# Reading an antibody interface with a TusA family sulfurtransferase

Target, a TusA family sulfurtransferase from Pseudomonadota: MQIDKEIDARGLNCPLPLMKARKAIAEMQSGQVLRVVATDSASMRDFLAYARQAGHEMLEQQNVGREYIHVLRCR

Starting antibody Fv: VH: QVQLVQSGAEVKKPGASVKVSCKASGYTSTFSVVHWVRQAPGQGLEWVGWILTFIGKTFYAQKFRGRVTMTRDTSISTAYMELSRLRSDDTAVYYCARTPELSDDFYLAYWGRGTLVTVSS VL: QAVLTQPPSVSGAPGQRVTISCTGSSSVNLEINEVHWYQQLPGTAPKLLIYGDSNRPSGVPDRFSGSKSGTSASLAITGLQAEDEADYYCQSTPTGTSPVVFGGGTQLTVL

This is the structural model for those sequences.
């Protein structure tokens, strides 16, 4: 899977990872893929809710160690 | 031009509840973090909590947990703060404030004019 | 316990330079957390003056400046004017937390 943009949201608590993702997506085009790395476990539910509400496709969510990975395709 | 229009002053008795509204205009999207900040007469600024309006997620200062509820209605671009079991030391001006639409930090660029809530017997 | 400490008051004559300090407690690590500043004129809502330690929003005169060193931030006002008489607040968000912390405020008097 080709990643068009990656942001590091480790050490940030809700809602800061979503705010960073929203800012990154504003610079991206429809169909491009964003990868977010977070450490806040709330990000799992938050990114899913955000993607559903914004119309972005959640391609992947993983918990790897203490990291939570979110991969979204921009609407 | 971003504007935050707050509901009018309220006079309440101890034990009652109050619900303050904050309507936004000039924003292009429903993604915002709305902060509520109060200021008792002659005192400094006190943070109450925030709501992320896009998904309705909230976070309250510990002092207010159990007495404050923040909600929103995205169809009319309005956030609400309700404070229950009021007491006289809740008398304050209640401000709503928002980050810029594409902010990734909590600096409060836009402020409502405030809503005076007076709690007296 | 997250605390930002400001002097309760400062004063200066028209045209002079004044500074307002903002010092973070150990739980507010200003070495890594940004500081924002607000001006509150009498009877009005606060207004964002400085964000991200030193950035001025559009419309804020360049005689207002922010800086940060170690656990202390400073707001400097040069060319002091009567209209600068107001309360000034610093604010930060401690790393790894959602809470917003305001300083206690500083009353600036123009003599």
């Amino acid at each position: 899977m080709q990643i068009d943009k990656e942001i590091d949201a480790r050490g940030l608590n809700c809602p800061l990872p979503l705010m960073k993702a929203r800012k990154a997506i504003a610079e991206m085009q429809s169909g491009q893929v964003l990868r977010v790395v977070a450490t806040d476990s709330a990000s799992m539910r938050d990114f899913l809710a955000y993607a559903r509400q914004a119309g972005h496709e959640m391609l992947e969510q993983q918990n790897v160690g203490r990291e939570y990975i979110h991969v979204l395709r921009c609407r | 031009q971003v504007q935050l229009v707050q509901s009018g002053a309220e006079v309440k008795k101890p034990g009652a509840s109050v619900k303050v509204s904050c309507k936004a205009s000039g924003y292009t999207s429903t993604f915002s973090v709305v902060h509520w900040v109060r200021q008792a007469p002659g005192q400094g600024l006190e943070w109450v909590g925030w709501i992320l309006t896009f998904i309705g997620k909230t976070f309250y200062a510990q002092k207010f947990r159990g007495r404050v509820t923040m909600t929103r209605d995205t169809s009319i671009s309005t956030a609400y703060m309700e404070l229950s079991r009021l007491r006289s030391d809740d008398t304050a001006v209640y401000y709503c404030a928002r980050t810029p639409e594409l902010s990734d930090d909590f600096y409060l660029a836009y402020w409502g004019r405030g809503t005076l809530v007076t709690v007296s017997s | 316990q997250a605390v930002l400490t400001q002097p309760p008051s400062v004063s200066g004559a028209p045209g002079q330079r004044v500074t307002i300090s903002c010092t973070g407690s150990s739980s507010v690590n200003l070495e890594i957390n940004e500081v924002h500043w607000y001006q509150q004129l009498p009877g009005t809502a606060p207004k964002l003056l400085i964000y991200g330690d030193s950035n001025r929003p559009s419309g804020v005169p360049d005689r207002f400046s922010g800086s940060k060193s170690g656990t202390s931030a400073s707001l400097a006002i040069t060319g002091l004017q009567a209209e600068d008489e107001a309360d000034y607040y610093c604010q930060s968000t401690p790393t790894g937390t959602s809470p917003v912390v305001f300083g206690g405020g500083t009353q600036l008097t123009v003599l």

The site is mostly helical. Target C14, P15, L16, L18, M19 and Y50 offer a largely nonpolar surface, alongside the basic K20, R22 and K23 and the acidic D46. Antibody residues are marked VH or VL, and numbering is sequential along each chain. All structures and effects on binding described here are computed predictions, not laboratory measurements.

## 1. VH T99S

Problem: VH T99 in CDR-H3 grazes target M19. Does removing its methyl group matter?

Solution: The substitution is predicted to be harmless, and the starting design remains the current lead. Serine makes no lasting contact, suggesting that the brush with M19 contributes little.

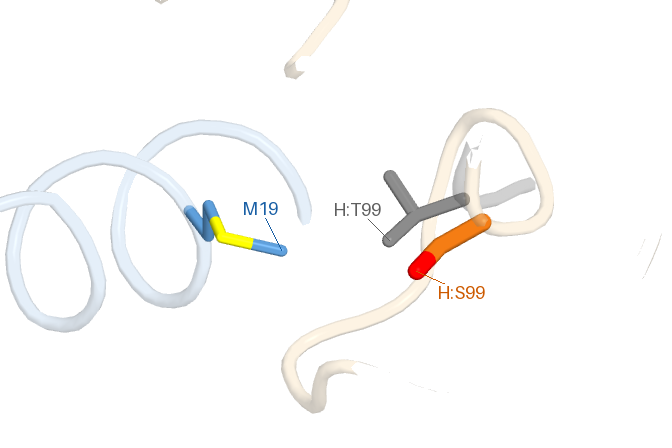
VH T99S beside target M19, with the old side chain gray, the new one orange and the target blue. In every panel, a dashed line is a polar contact in that particular model; the description keeps to bonds found in a majority of the models.

## 2. VH E101D

Problem: VH E101 in CDR-H3 forms a salt bridge with target R22. What does a shorter acid do?

Solution: Expected affinity is about the same, so the lead stands. Aspartate keeps the bridge, and a backbone hydrogen bond appears between VH F54 and target Q53. Either acid apparently reaches the arginine.

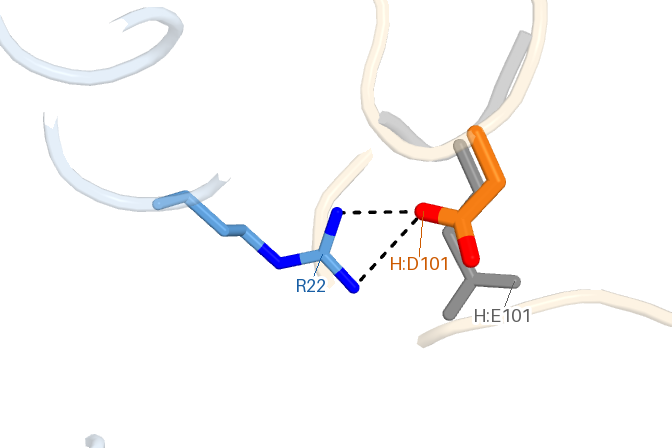
VH E101D with target R22.

## 3. VL T97V

Problem: VL T97 in CDR-L3 lightly contacts target N13. What follows when a methyl replaces its hydroxyl?

Solution: The predicted effect is neutral, and threonine stays. Valine has no persistent partner on the target, so this peripheral contact seems dispensable.

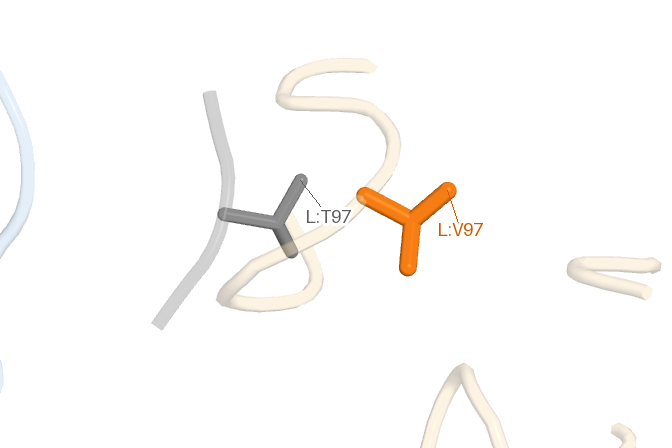
VL T97V, with the old binder overlaid on the new pose and no target residue near enough to draw.

## 4. VL S98H

Problem: VL S98 in CDR-L3 hydrogen-bonds to the backbone of target C14. How does histidine fare?

Solution: It is predicted to be harmless but is not adopted. The bond disappears with no contact in its place, implying that it adds little.

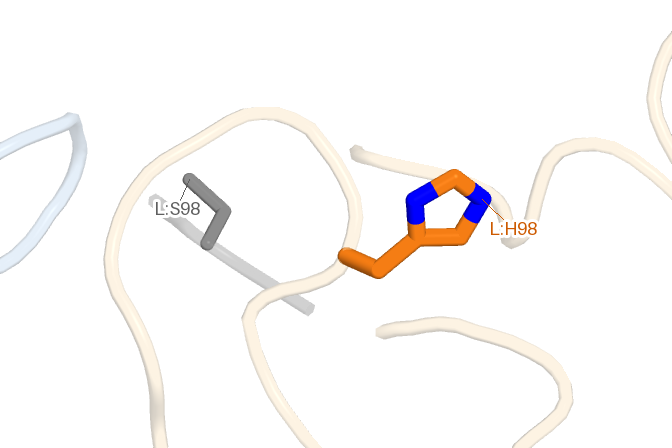
VL S98H, with the old binder superimposed on the new pose and no target residue in drawing range.

## 5. VH F54L

Problem: VH F54 in CDR-H2 rests against target Y50, Q53 and A54. What happens with leucine?

Solution: Leucine is expected to enhance affinity, and this design becomes the current lead. It keeps Y50 and Q53 while letting go of A54. A smaller, branched hydrophobe may fit this helix more comfortably than a flat ring.

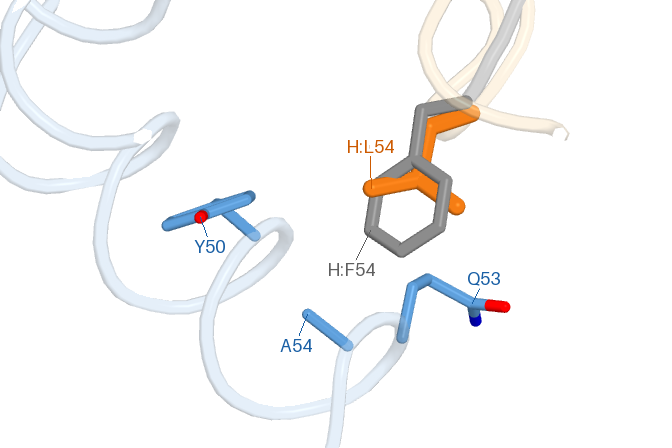
VH F54L with target Y50, Q53 and A54.

## 6. VL G96S

Problem: VL G96 in CDR-L3 makes a backbone hydrogen bond with target N13. What does adding a side chain change?

Solution: Predicted affinity holds level, and glycine stays. Serine only skims N13, and the bond from VL S98 to target C14 also goes. Again, this loop's hydrogen bonds appear to matter little.

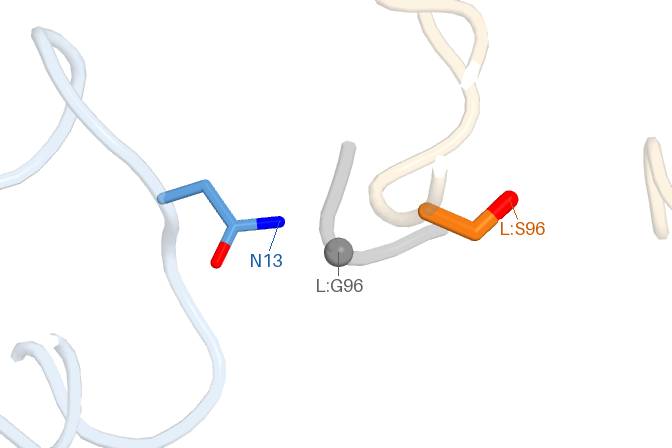
VL G96S near target N13, with the old binder overlaid on the new pose.

## 7. VH V33I

Problem: In the current lead, VH V33 of CDR-H1 sits against target P15 and M19. How does an extra carbon affect the design?

Solution: The change is predicted to be harmless, leaving the lead in place. Isoleucine keeps the same partners, while VH F106 loses target L16. There seems to be room for the added bulk but no net reward.

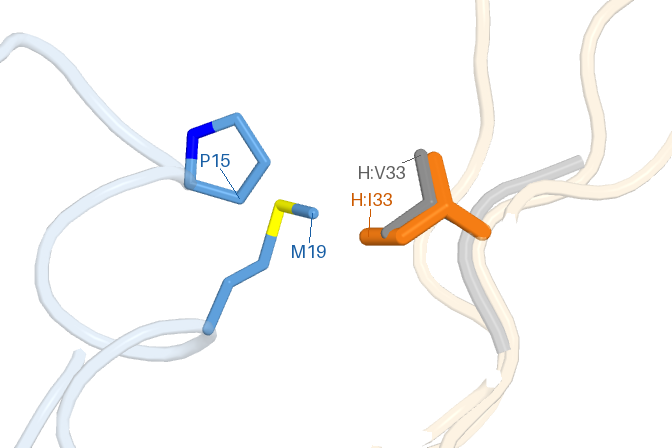
VH V33I with target P15 and M19.

## 8. VH K57T

Problem: VH K57 in CDR-H2 lies against target C14 and D46, forming a salt bridge with the latter. What is the effect of threonine?

Solution: Threonine is expected to reduce affinity, so lysine stays. The short, neutral side chain only grazes target C14 and R45. VH T30 and E101 gain hydrogen bonds, but VH F31, V33 and I55 each lose some packing. Losing the charge pair probably drives the decline.

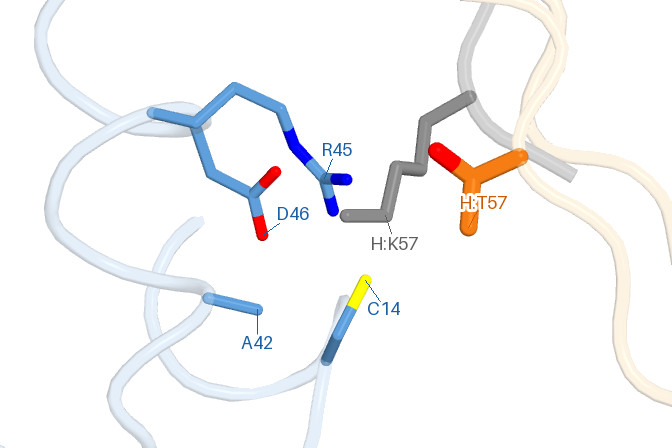
VH K57T with target C14, A42, R45 and D46.

## 9. VH D105T and VL T93L

Problem: VH D105 in CDR-H3 brushes target L16 and M19, while VL T93 in CDR-L3 has no regular contact with the target. What happens when both change?

Solution: The pair is predicted to be helpful, and both substitutions join the current lead. Neither position gains contacts, and VH V33 loses target P15, so the contacts do not explain the result. Removing a charge beside nonpolar residues might help, but neither substitution can be credited alone.

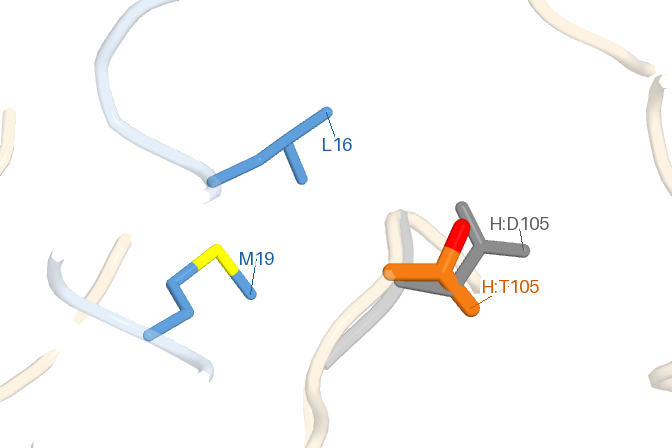
VH D105T with target L16 and M19.

## 10. VH L54Y and VH D104Q

Problem: VH L54 meets target Y50 and Q53, and VH D104 in CDR-H3 forms salt bridges with target K20 and K23. How do tyrosine and glutamine compare?

Solution: Together they are predicted to be harmful, and neither is kept. Tyrosine adds contact with target A54 and hydrogen bonds to the backbone of Q53 and A54. Glutamine still lies against the lysines but forms no salt bridges. The lost charge, the returning ring or both could be responsible.

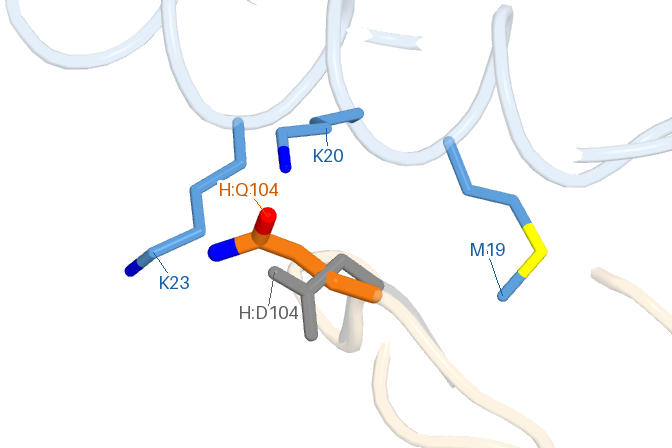
VH D104Q with target M19, K20 and K23.

## 11. VH L54D and VL S98T

Problem: VH L54 contacts target Y50 and Q53, and VL S98 bonds to the backbone of target C14. What do aspartate and threonine do in their places?

Solution: This design is expected to reduce affinity sharply and is set aside. Aspartate trades the packing for a salt bridge with target R22, and threonine loses the C14 bond. Since that bond seemed dispensable earlier, lost hydrophobic packing is the likelier cause, though it is not isolated here.

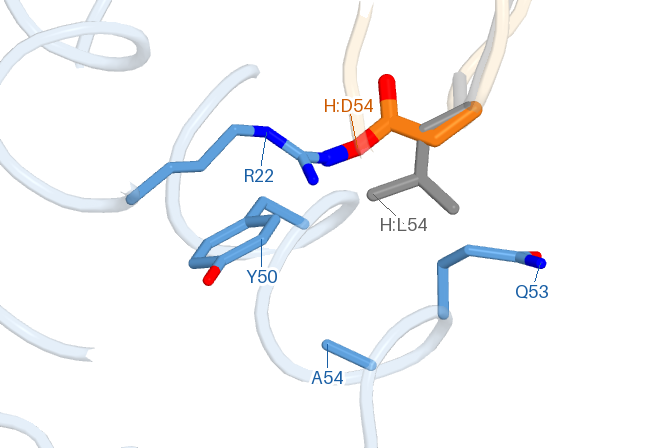
VH L54D with target R22, Y50, Q53 and A54.

## 12. VH D104Y

Problem: VH D104 pairs with target K20 and K23. What if it alone changes, to tyrosine?

Solution: Predicted affinity falls, so aspartate stays. The ring leans on target M19, K20 and K23 without salt bridges. VH L102 also loses target R22, and VL G96 and S98 lose their hydrogen bonds. Consistent with design 10, the lysines appear to prefer a negative partner.

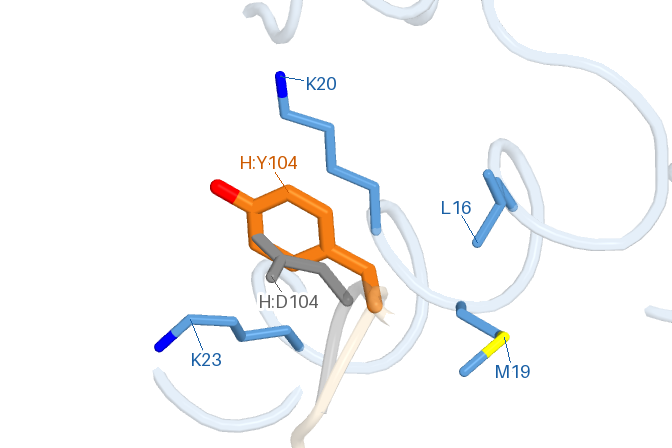
VH D104Y with target L16, M19, K20 and K23.

## 13. VH F31L

Problem: VH F31 in CDR-H1 sits among target L18, M19, R22 and Y50. How does leucine perform here?

Solution: It is predicted to be very harmful, and the lead is unchanged. The ring's packing is gone, leaving a backbone hydrogen bond with R22. VH E101 stops packing against that arginine, and VH K57 comes near the like-charged target R45. Leucine probably cannot fill the space that the ring spans.

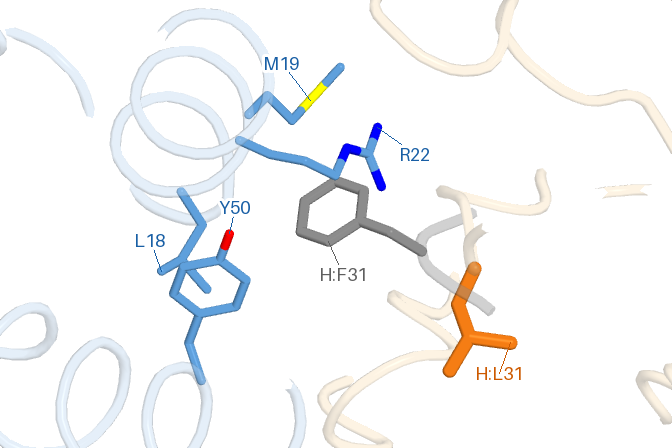
VH F31L with target L18, M19, R22 and Y50.

## 14. VH F106L

Problem: VH F106 in CDR-H3 covers target P15, L16 and M19. What does the same exchange do here?

Solution: It is expected to enhance affinity, making this design the current lead. Leucine retains P15 and M19 but gives up L16. The contacts alone do not account for the gain; perhaps the smaller side chain lets the loop settle more easily.

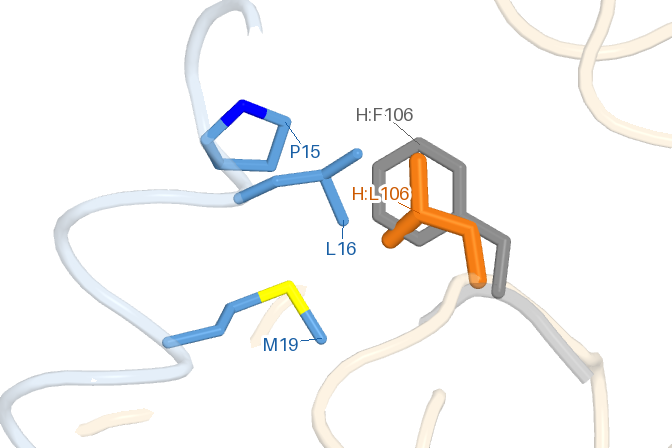
VH F106L with target P15, L16 and M19.

## 15. VH I55H

Problem: VH I55 in CDR-H2 now lies along target D46, A49, Y50 and Q53. What does histidine bring?

Solution: The substitution is predicted to be harmful and is dropped. Histidine exchanges that packing for a hydrogen bond to D46. Other contacts shift both ways, with VH L54 gaining target A49 and VH F31 losing target Y50, for example. The polar bond probably cannot repay the lost nonpolar coverage.

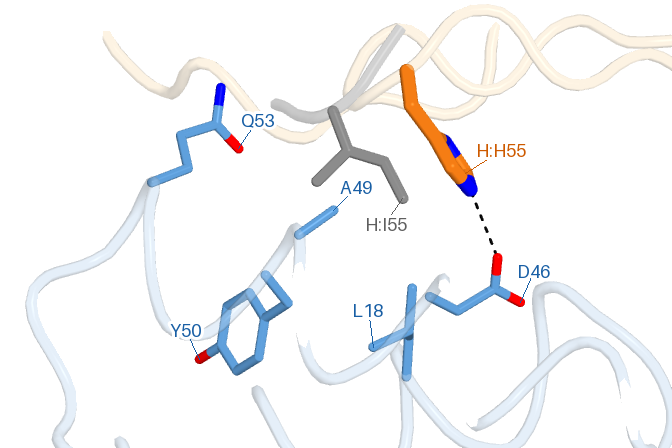
VH I55H with target L18, D46, A49, Y50 and Q53.

## 16. VL N33K

Problem: VL N33 in CDR-L1 makes no sustained contact with the target. Does a positive charge here matter?

Solution: Little change in affinity is expected, and the lead stands. Lysine also finds no partner, presumably because it lies outside the interface.

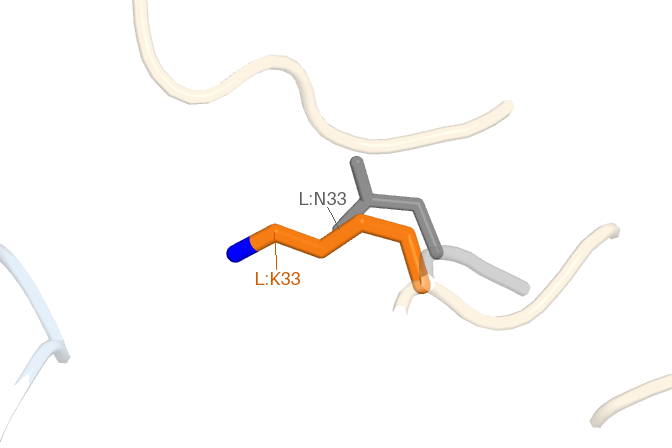
VL N33K, with no target residue close enough to show.

## What this target wants

The best design carries VH F54L, D105T and F106L with VL T93L. It is expected to enhance affinity greatly over the start, and its interface is modelled with confidence.

Its sequence: VH: QVQLVQSGAEVKKPGASVKVSCKASGYTSTFSVVHWVRQAPGQGLEWVGWILTLIGKTFYAQKFRGRVTMTRDTSISTAYMELSRLRSDDTAVYYCARTPELSDTLYLAYWGRGTLVTVSS VL: QAVLTQPPSVSGAPGQRVTISCTGSSSVNLEINEVHWYQQLPGTAPKLLIYGDSNRPSGVPDRFSGSKSGTSASLAITGLQAEDEADYYCQSLPTGTSPVVFGGGTQLTVL

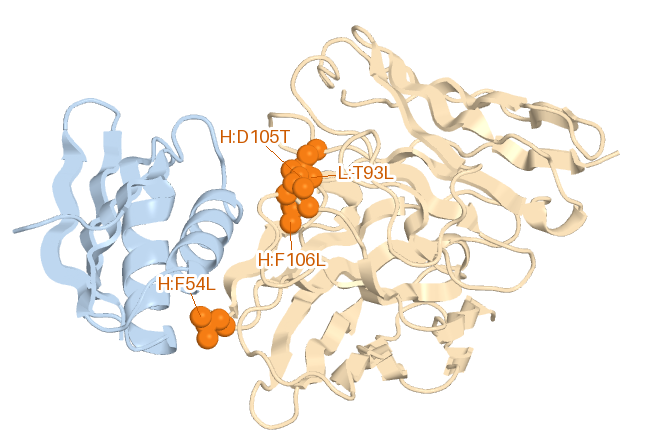
The final complex, with the target pale blue, the binder pale orange and side chains that differ from the start as orange spheres.

The predictions favor an interface carried by VH. They support keeping the aromatic VH F31 against target L18, M19, R22 and Y50, but prefer leucine to phenylalanine at VH 54 and 106. VH 55 suits an aliphatic side chain, and VH 33 accepts valine or isoleucine. VH W50 and L102 add packing, though neither is varied here.

Around this core, the predictions favor complementary charges: lysine at VH 57 for target D46, either acid at VH 101 for target R22, and aspartate at VH 104 beside target K20 and K23, with a salt bridge to K23 in the final model. They disfavor removing the charge at VH 57 or 104, shrinking VH F31, and placing polar side chains at VH 55 or, less certainly, VH 54. The hydrogen bonds from VL appear optional.